# Substitutions in a nanobody directed at a PC4 domain protein

A protein surface that places aliphatic side chains and accessible backbone beside acidic and basic residues poses a mixed chemical problem: a binder must cover the nonpolar atoms without leaving the polar ones unpartnered. The site studied here, a set of strands and an adjoining loop, belonged to a transcriptional coactivator p15 (PC4) C-terminal domain-containing protein from Bacillota.

Target sequence: MKNIDIKITEELAVLSVSGSGYTKEINLVSWNGAEPKYDIRSWSPGREKCGKGITLTQAEVKNLFLALQKVLSE

Starting nanobody (VHH): QVQLVESGGGVVQPGRSLRLSCAASGFTLIFVTLGWYRQAPGKQRELVAYIIVNIGYTRYADSVKGRFTISRDNSKNTMYLQMNSLKPEDTAVYYCARIRRIYGTYDYWGQGTQVTVSS

The two are predicted to dock like this:
Amino acid sequence: MKNIDIKITEELAVLSVSGSGYTKEINLVSWNGAEPKYDIRSWSPGREKCGKGITLTQAEVKNLFLALQKVLSE
Amino acid sequence: QVQLVESGGGVVQPGRSLRLSCAASGFTLIFVTLGWYRQAPGKQRELVAYIIVNIGYTRYADSVKGRFTISRDNSKNTMYLQMNSLKPEDTAVYYCARIRRIYGTYDYWGQGTQVTVSS
């Protein structure tokens, strides 16, 4: 694929902002017109560049939620 | 229905302070970015300050740094802009907004509150 088309279809949350202005975000993101998936990644200021991250299916997000619930509640 | 209602504007002398309020309804203030914009006569609307609510991160326009402070009270679903050391150049209609950066998505805006700084 010559060009990667990345569209944030729904903004969910900003998790942090670094000293350089990069954000870590969770969003619904469509890659090259595909059905949106959950996406956790860094973004440059103004979202000019996407940084490193991970795409998650709904099932994976549900399992992540359960794991984090346990970890944070002890 | 999402609503944002600004209040606290008025006429003040240079060097004085005002606190603007933005009451939000139709959504909670947890995972949103809220901002204050202003529009002076004959000028384009400009971003004054914003806050990423869940993490408390704030940014300010250079023209207001050190003078203005954005804050929120989640229990009242309200955002504030404390404006100190006001200058005539701060004269504008001030709007609060929920900022969305999705392509083609509108920011939600209030009706605005007038701030006039003059002797």

Numbering was sequential along each chain and followed no antibody scheme. All structures and binding outcomes were computational predictions, not measurements.

Initially, Phe31 in the binder's first complementarity-determining region (CDR1) rested on target Ala13. In CDR2, Ile52, Ile55 and Tyr57 covered target Val14 to Val17, while Asn54 hydrogen-bonded to the backbone of target Val14. In CDR3, Arg101 and Ile102 made backbone hydrogen bonds to target Glu11. Each step modified the best design so far, called the reference, and was compared with it.

## Step 1: N54I + Y57F + I99Q

This combination was predicted to be severely damaging. No reliable binding pose emerged. Isoleucine could not reproduce the hydrogen bond from binder Asn54 to the target Val14 backbone, a plausible cause, although the substitutions facing target Val17 and Glu11 may have contributed.

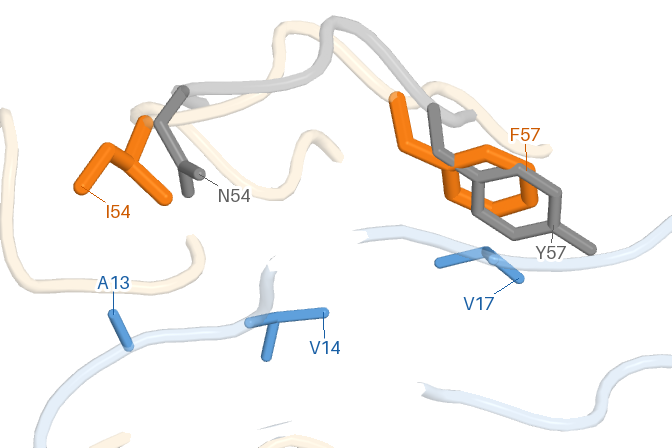
Y57F and N54I near target Ala13, Val14 and Val17, with old side chains gray, new ones orange and target residues blue. These views use one predicted model apiece and draw its polar contacts as dashes; the text goes by what most predictions agree on, which may be fewer bonds.

## Step 2: L29I + R101Q + I102H

Predicted affinity rose, and this variant became the reference. Binder Arg101 had formed a salt bridge with target Glu25 but lay close to the positive target Arg47. Neutral Gln101 hydrogen-bonded to that arginine instead, probably relieving repulsion. Binder His102 gave up target Glu10, but hydrogen-bonded to Glu25 and reached Trp43 and Arg47. Binder Tyr103 gained a bond to the target Ile8 backbone, while position 29 made no lasting contact.

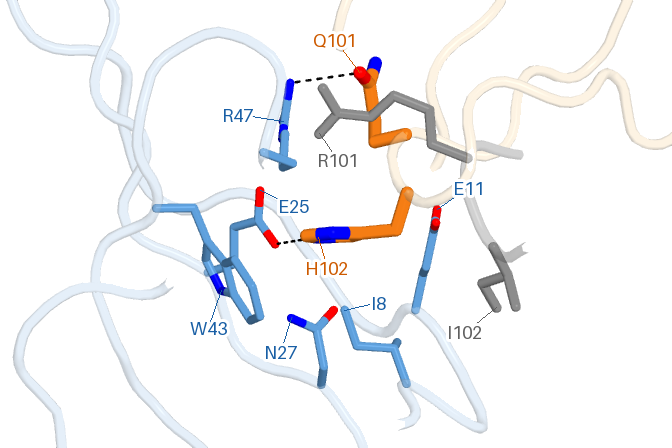
I102H and R101Q with target Ile8, Glu11, Glu25, Trp43 and Arg47.

## Step 3: I55S + I99R + H102Y

The variant was predicted to bind far worse. It could not be placed with confidence. Serine removed nonpolar bulk that had covered target Leu15 and Ser16, arginine added charge near target Glu11, and tyrosine may have been too large for the niche of binder His102.

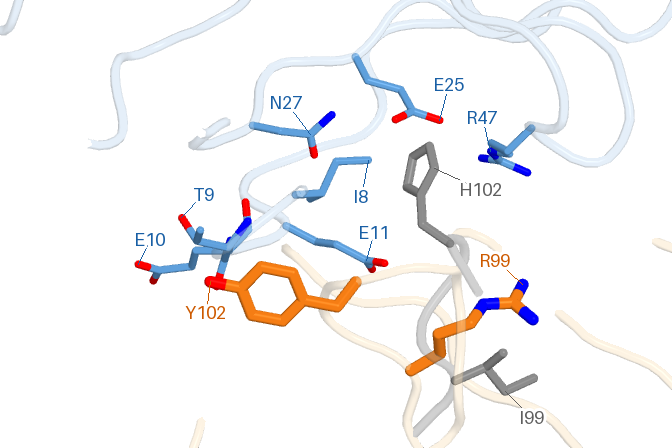
H102Y and I99R on the earlier pose, near target Ile8, Glu11, Glu25 and Arg47.

## Step 4: Q101F + H102N + Y103T

These substitutions were predicted to be advantageous and were carried forward. The pose shifted. Binder Phe101 kept the backbone hydrogen bond to target Glu11 and spread across Glu11, Leu12, Ala13, Val14 and Glu25. Binder Asn102 exchanged the histidine's contacts for hydrogen bonds to target Thr23 and the backbone of Gly21, Trp43, Ser44 and Gly46. Binder Thr103 lay against target Arg47, abandoning the tyrosine's bonds to the target Ile6 and Ile8 backbone.

The joint gain plausibly came from matching an aromatic ring to the nonpolar strand surface and a small amide, which both donates and accepts hydrogen bonds, to exposed backbone.

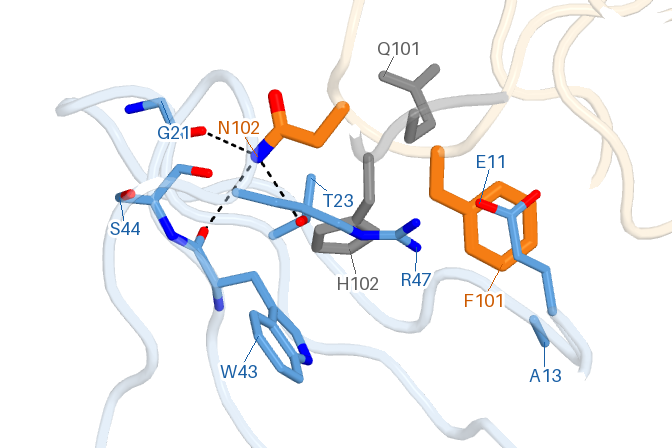
H102N and Q101F with target Glu11, Ala13, Gly21, Thr23, Trp43, Ser44 and Arg47.

## Step 5: I99K + N102T

Predicted affinity fell sharply. In another shifted pose, binder Thr102 bonded to target Glu11 and Arg47 in place of the asparagine's network, perhaps because threonine has less reach. Binder Phe101 lost target Leu12, Ala13 and Val14, and a new contact between binder Ile55 and target Val17 did not compensate. Binder Lys99 found no stable partner.

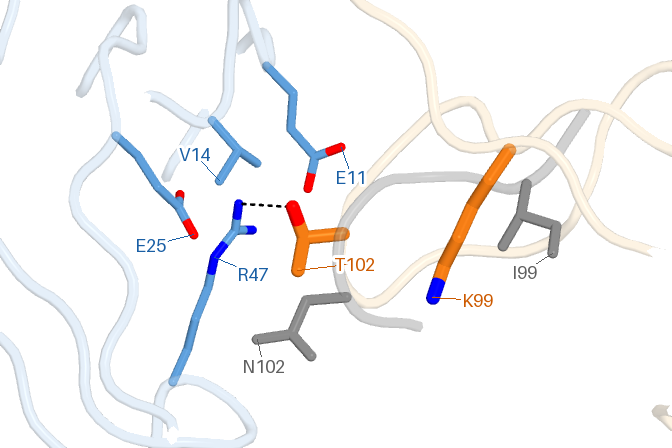
N102T and I99K with target Glu11, Val14, Glu25 and Arg47.

## Step 6: T33V + V53T

The predicted effect was strongly negative. Neither position touched the target consistently, before or after. Nevertheless, binder Phe101 lost target Leu12, and binder Asn102 lost its bonds to target Gly21 and Thr23, suggesting an indirect effect on loop positioning.

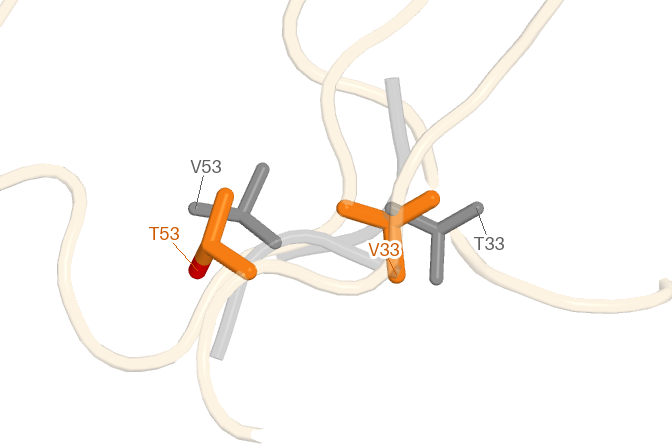
T33V and V53T, with no target residue close enough to draw.

## Step 7: N54D + Y57F

This pair was predicted to be very harmful. It yielded no dependable pose. Aspartate resembles asparagine in shape but lacks its amide donor, which may have cost the bond to the target Val14 backbone. Loss of the tyrosine hydroxyl near target Val17 remained an alternative explanation, as in step 1.

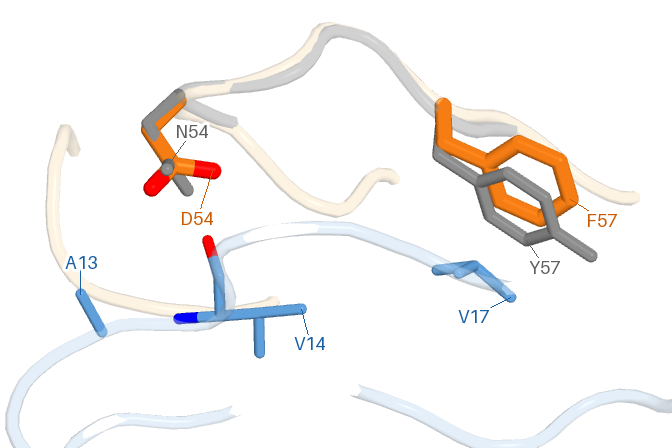
Y57F and N54D on the earlier pose, near target Ala13, Val14 and Val17.

## Step 8: T33V + V53S + G104L

Binding was predicted to be much worse. None of these positions engaged the target steadily, yet binder Phe101 exchanged target Glu11, Leu12 and Ala13 for Thr23, and binder Asn102 gained packing against target Arg47. As in step 6, altering binder positions 33 and 53 accompanied a loss of aromatic coverage.

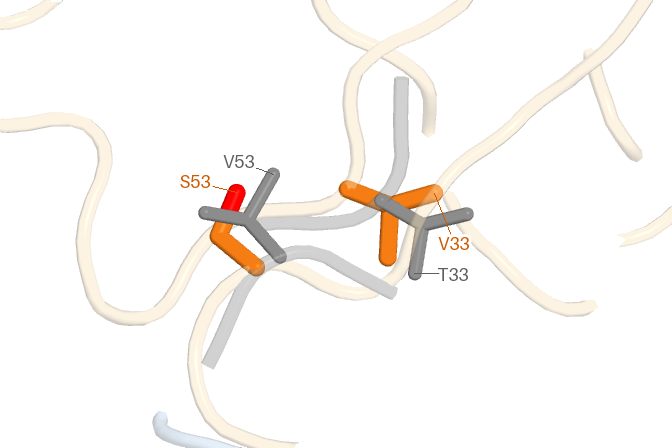
T33V and V53S, with no target residue near enough to show.

## Step 9: N54V + F101R + T103Y

These substitutions were predicted to be highly damaging. The binding pose became uncertain. Valine removed the amide that bonded to the target Val14 backbone, arginine put charge where the ring had covered largely nonpolar surface, and tyrosine added bulk beside target Arg47. Any of these could have been responsible.

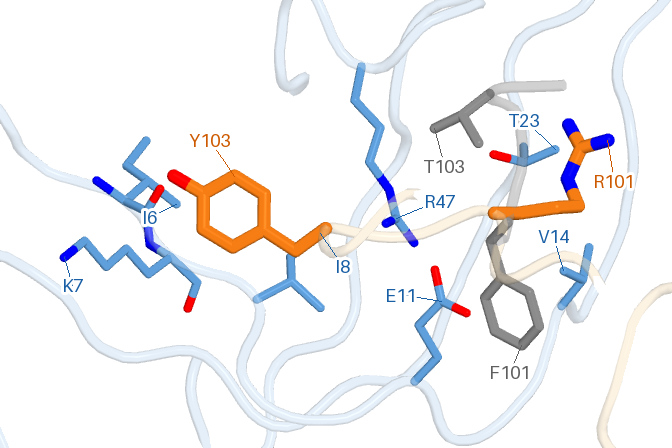
F101R and T103Y on the earlier pose, near target Ile8, Glu11, Val14 and Arg47.

## Step 10: I52D + T103D

Predicted affinity fell steeply. No convincing complex was obtained. Binder Ile52 had leaned on target Val14, where burying a carboxylate would probably be costly. Binder Asp103 might in principle have paired with target Arg47, but it did not rescue the combination.

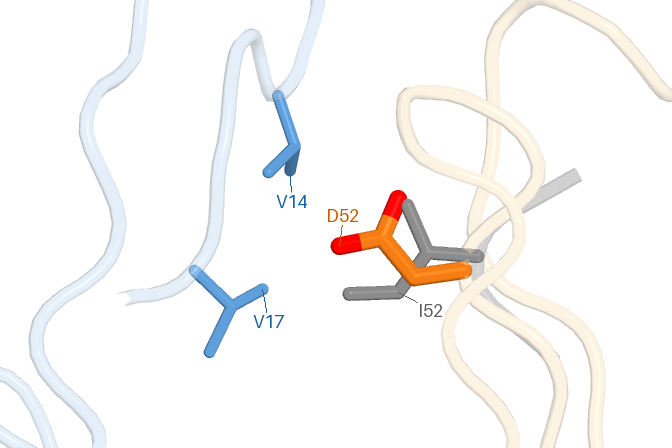
I52D on the earlier pose, near target Val14 and Val17.

## Step 11: G104L + D107I

The pair was predicted to be helpful and entered the reference. Neither position held a steady contact, before or after. Binder Asn102 rearranged, losing its bonds to the target Gly21 and Trp43 backbone and its backbone-to-backbone bond with Gly46. Its side chain now bonded to the backbone of target Gly46 and Arg47, and it packed against the latter. The substitutions may have reshaped or stiffened CDR3, but the contacts alone did not explain the gain.

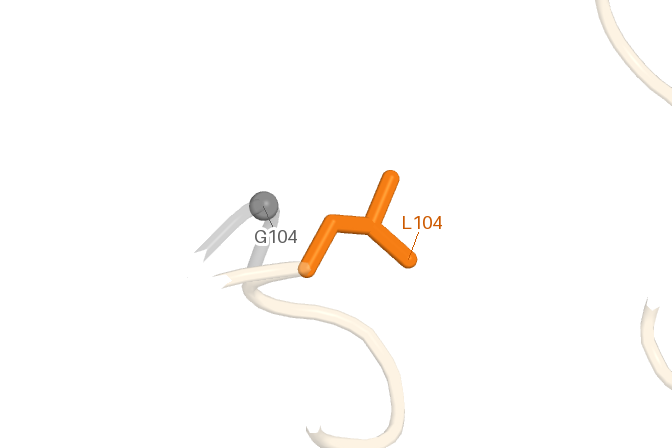
G104L, with no target residue close enough to draw.

## Step 12: T28S + V53S + I99L

These substitutions were predicted to be tolerated, with essentially no change, so the reference was retained. Neither old nor new residues contacted the target persistently. Since V53S and G104L had now each appeared without evident penalty, T33V became the likeliest culprit in steps 6 and 8, although it was not tested alone.

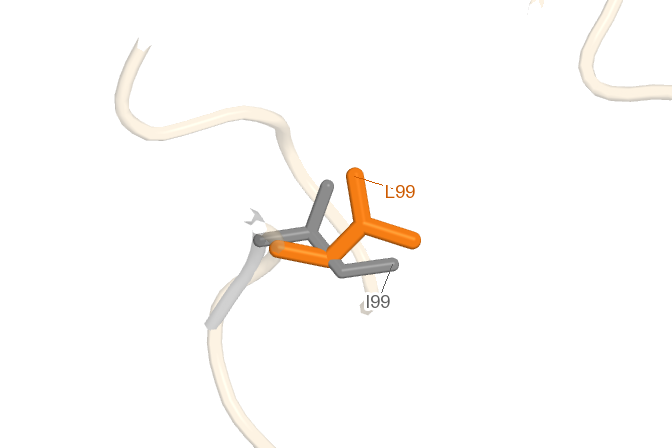
I99L, with no target residue near enough to show.

## Step 13: F31Y + Y57H + T103S

The variant was predicted to bind much worse. Binder Tyr31 only grazed target Leu12 and Ala13, and binder Ser103 lost the threonine's contacts with target Gly46 and Arg47. Binder His57 still met target Val17, but binder Phe101 lost target Glu25. An added hydroxyl and a missing methyl group may thus have loosened packing on both strand and loop.

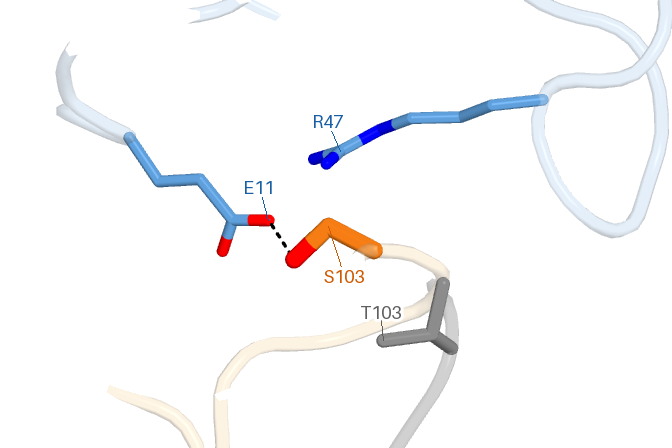
T103S with target Glu11 and Arg47.

## Step 14: V32A + R100S + F101P

The predicted effect was negative. Binder Pro101, lacking both the aromatic ring and a backbone NH, retained only target Val14 and lost the hydrogen bonds to Glu11 and Arg47. This apparently outweighed a new bond from binder Ser100 to target Glu11 and added packing of binder Asn102 against target Pro45 and Gly46. Binder position 32 remained uninvolved in steady contacts.

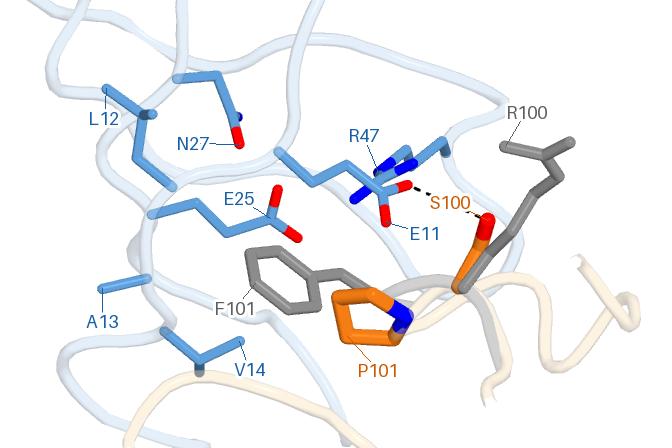
F101P and R100S with target Glu11 to Val14, Glu25 and Arg47.

## Step 15: Y57I + R100H + F101R

This set was predicted to be severely harmful. No trustworthy pose was found. Binder Arg100 had only brushed target Glu11, so the likelier causes were the lost aromatic rings, one over target Val17 and the other across target Glu11 to Val14.

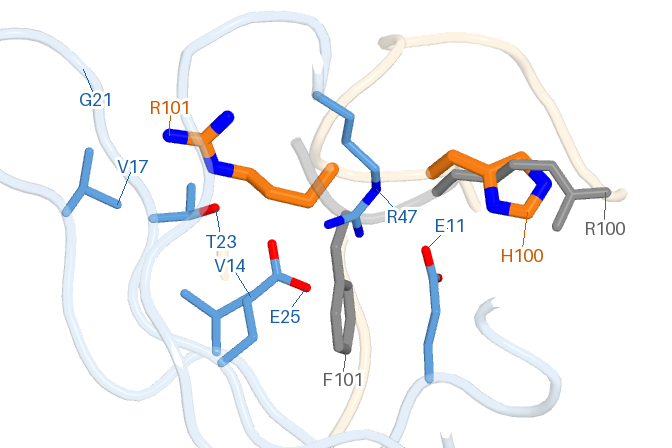
F101R and R100H on the earlier pose, near target Glu11, Val14, Glu25 and Arg47.

## Step 16: N54M + I55F + F101K

Predicted affinity fell a long way. The binder's placement was unresolved. Methionine could not replace the amide's bond to the target Val14 backbone, phenylalanine enlarged the side chain against target Ser16, and lysine may have been repelled by target Arg47. These effects could not be separated.

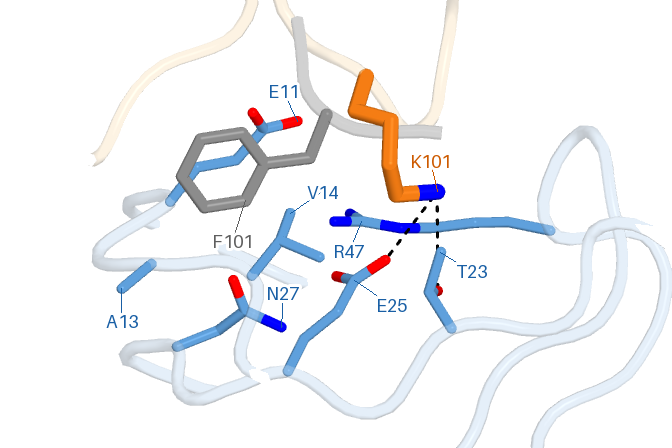
F101K with target Glu11, Ala13, Val14, Glu25 and Arg47.

## Step 17: F31W + F101N + T103N

The variant was predicted to bind worse. Binder Trp31 preserved the contact with target Ala13. Binder Asn101 kept the backbone hydrogen bonds but covered only target Glu11 and Val14, suggesting that the ring's breadth had mattered. Binder Asn103 retained target Gly46 but not Arg47, and binder Asn102 lost its bond to that arginine's backbone.

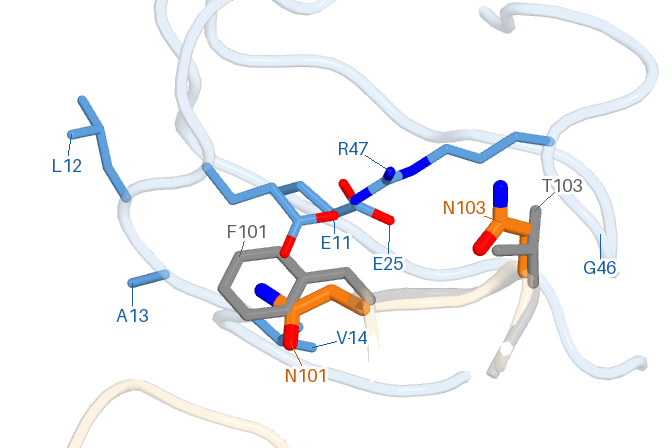
F101N and T103N with target Glu11 to Val14, Glu25, Gly46 and Arg47.

## The resulting design and the target's preferences

The best design was the reference from step 11, carrying L29I + R101F + I102N + Y103T + G104L + D107I relative to the start. It was predicted to bind far better than the starting nanobody, although its interface was modelled with only moderate confidence.

Final sequence: QVQLVESGGGVVQPGRSLRLSCAASGFTIIFVTLGWYRQAPGKQRELVAYIIVNIGYTRYADSVKGRFTISRDNSKNTMYLQMNSLKPEDTAVYYCARIRFNTLTYIYWGQGTQVTVSS

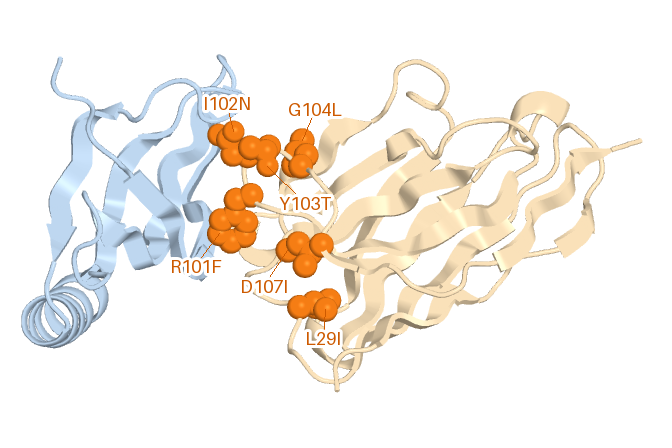
The final complex, with the target pale blue, the binder pale orange and side chains that differ from the start as orange spheres.

Because substitutions always came in groups, preferences at single positions remained inferences. The predictions favored nonpolar coverage of the target strand from Glu11 to Val17, supplied by a broad aromatic ring at binder position 101 together with binder Phe31, Ile52, Ile55 and Tyr57. They also favored small neutral amides facing target backbone: binder Asn54 at target Val14, and binder Asn102 between target Thr23 and the Ser44 to Arg47 loop. Binder Thr103 added compact packing on that loop, while binder Leu104 and Ile107 appeared, as a pair, to help indirectly.

The predictions disfavored combinations that replaced binder Asn54 or Tyr57, put charge at positions 52 or 99, or exchanged Asn102 for threonine or Thr33 for valine. They likewise consistently disfavored those that traded the ring of binder Phe101 for a smaller or positively charged side chain.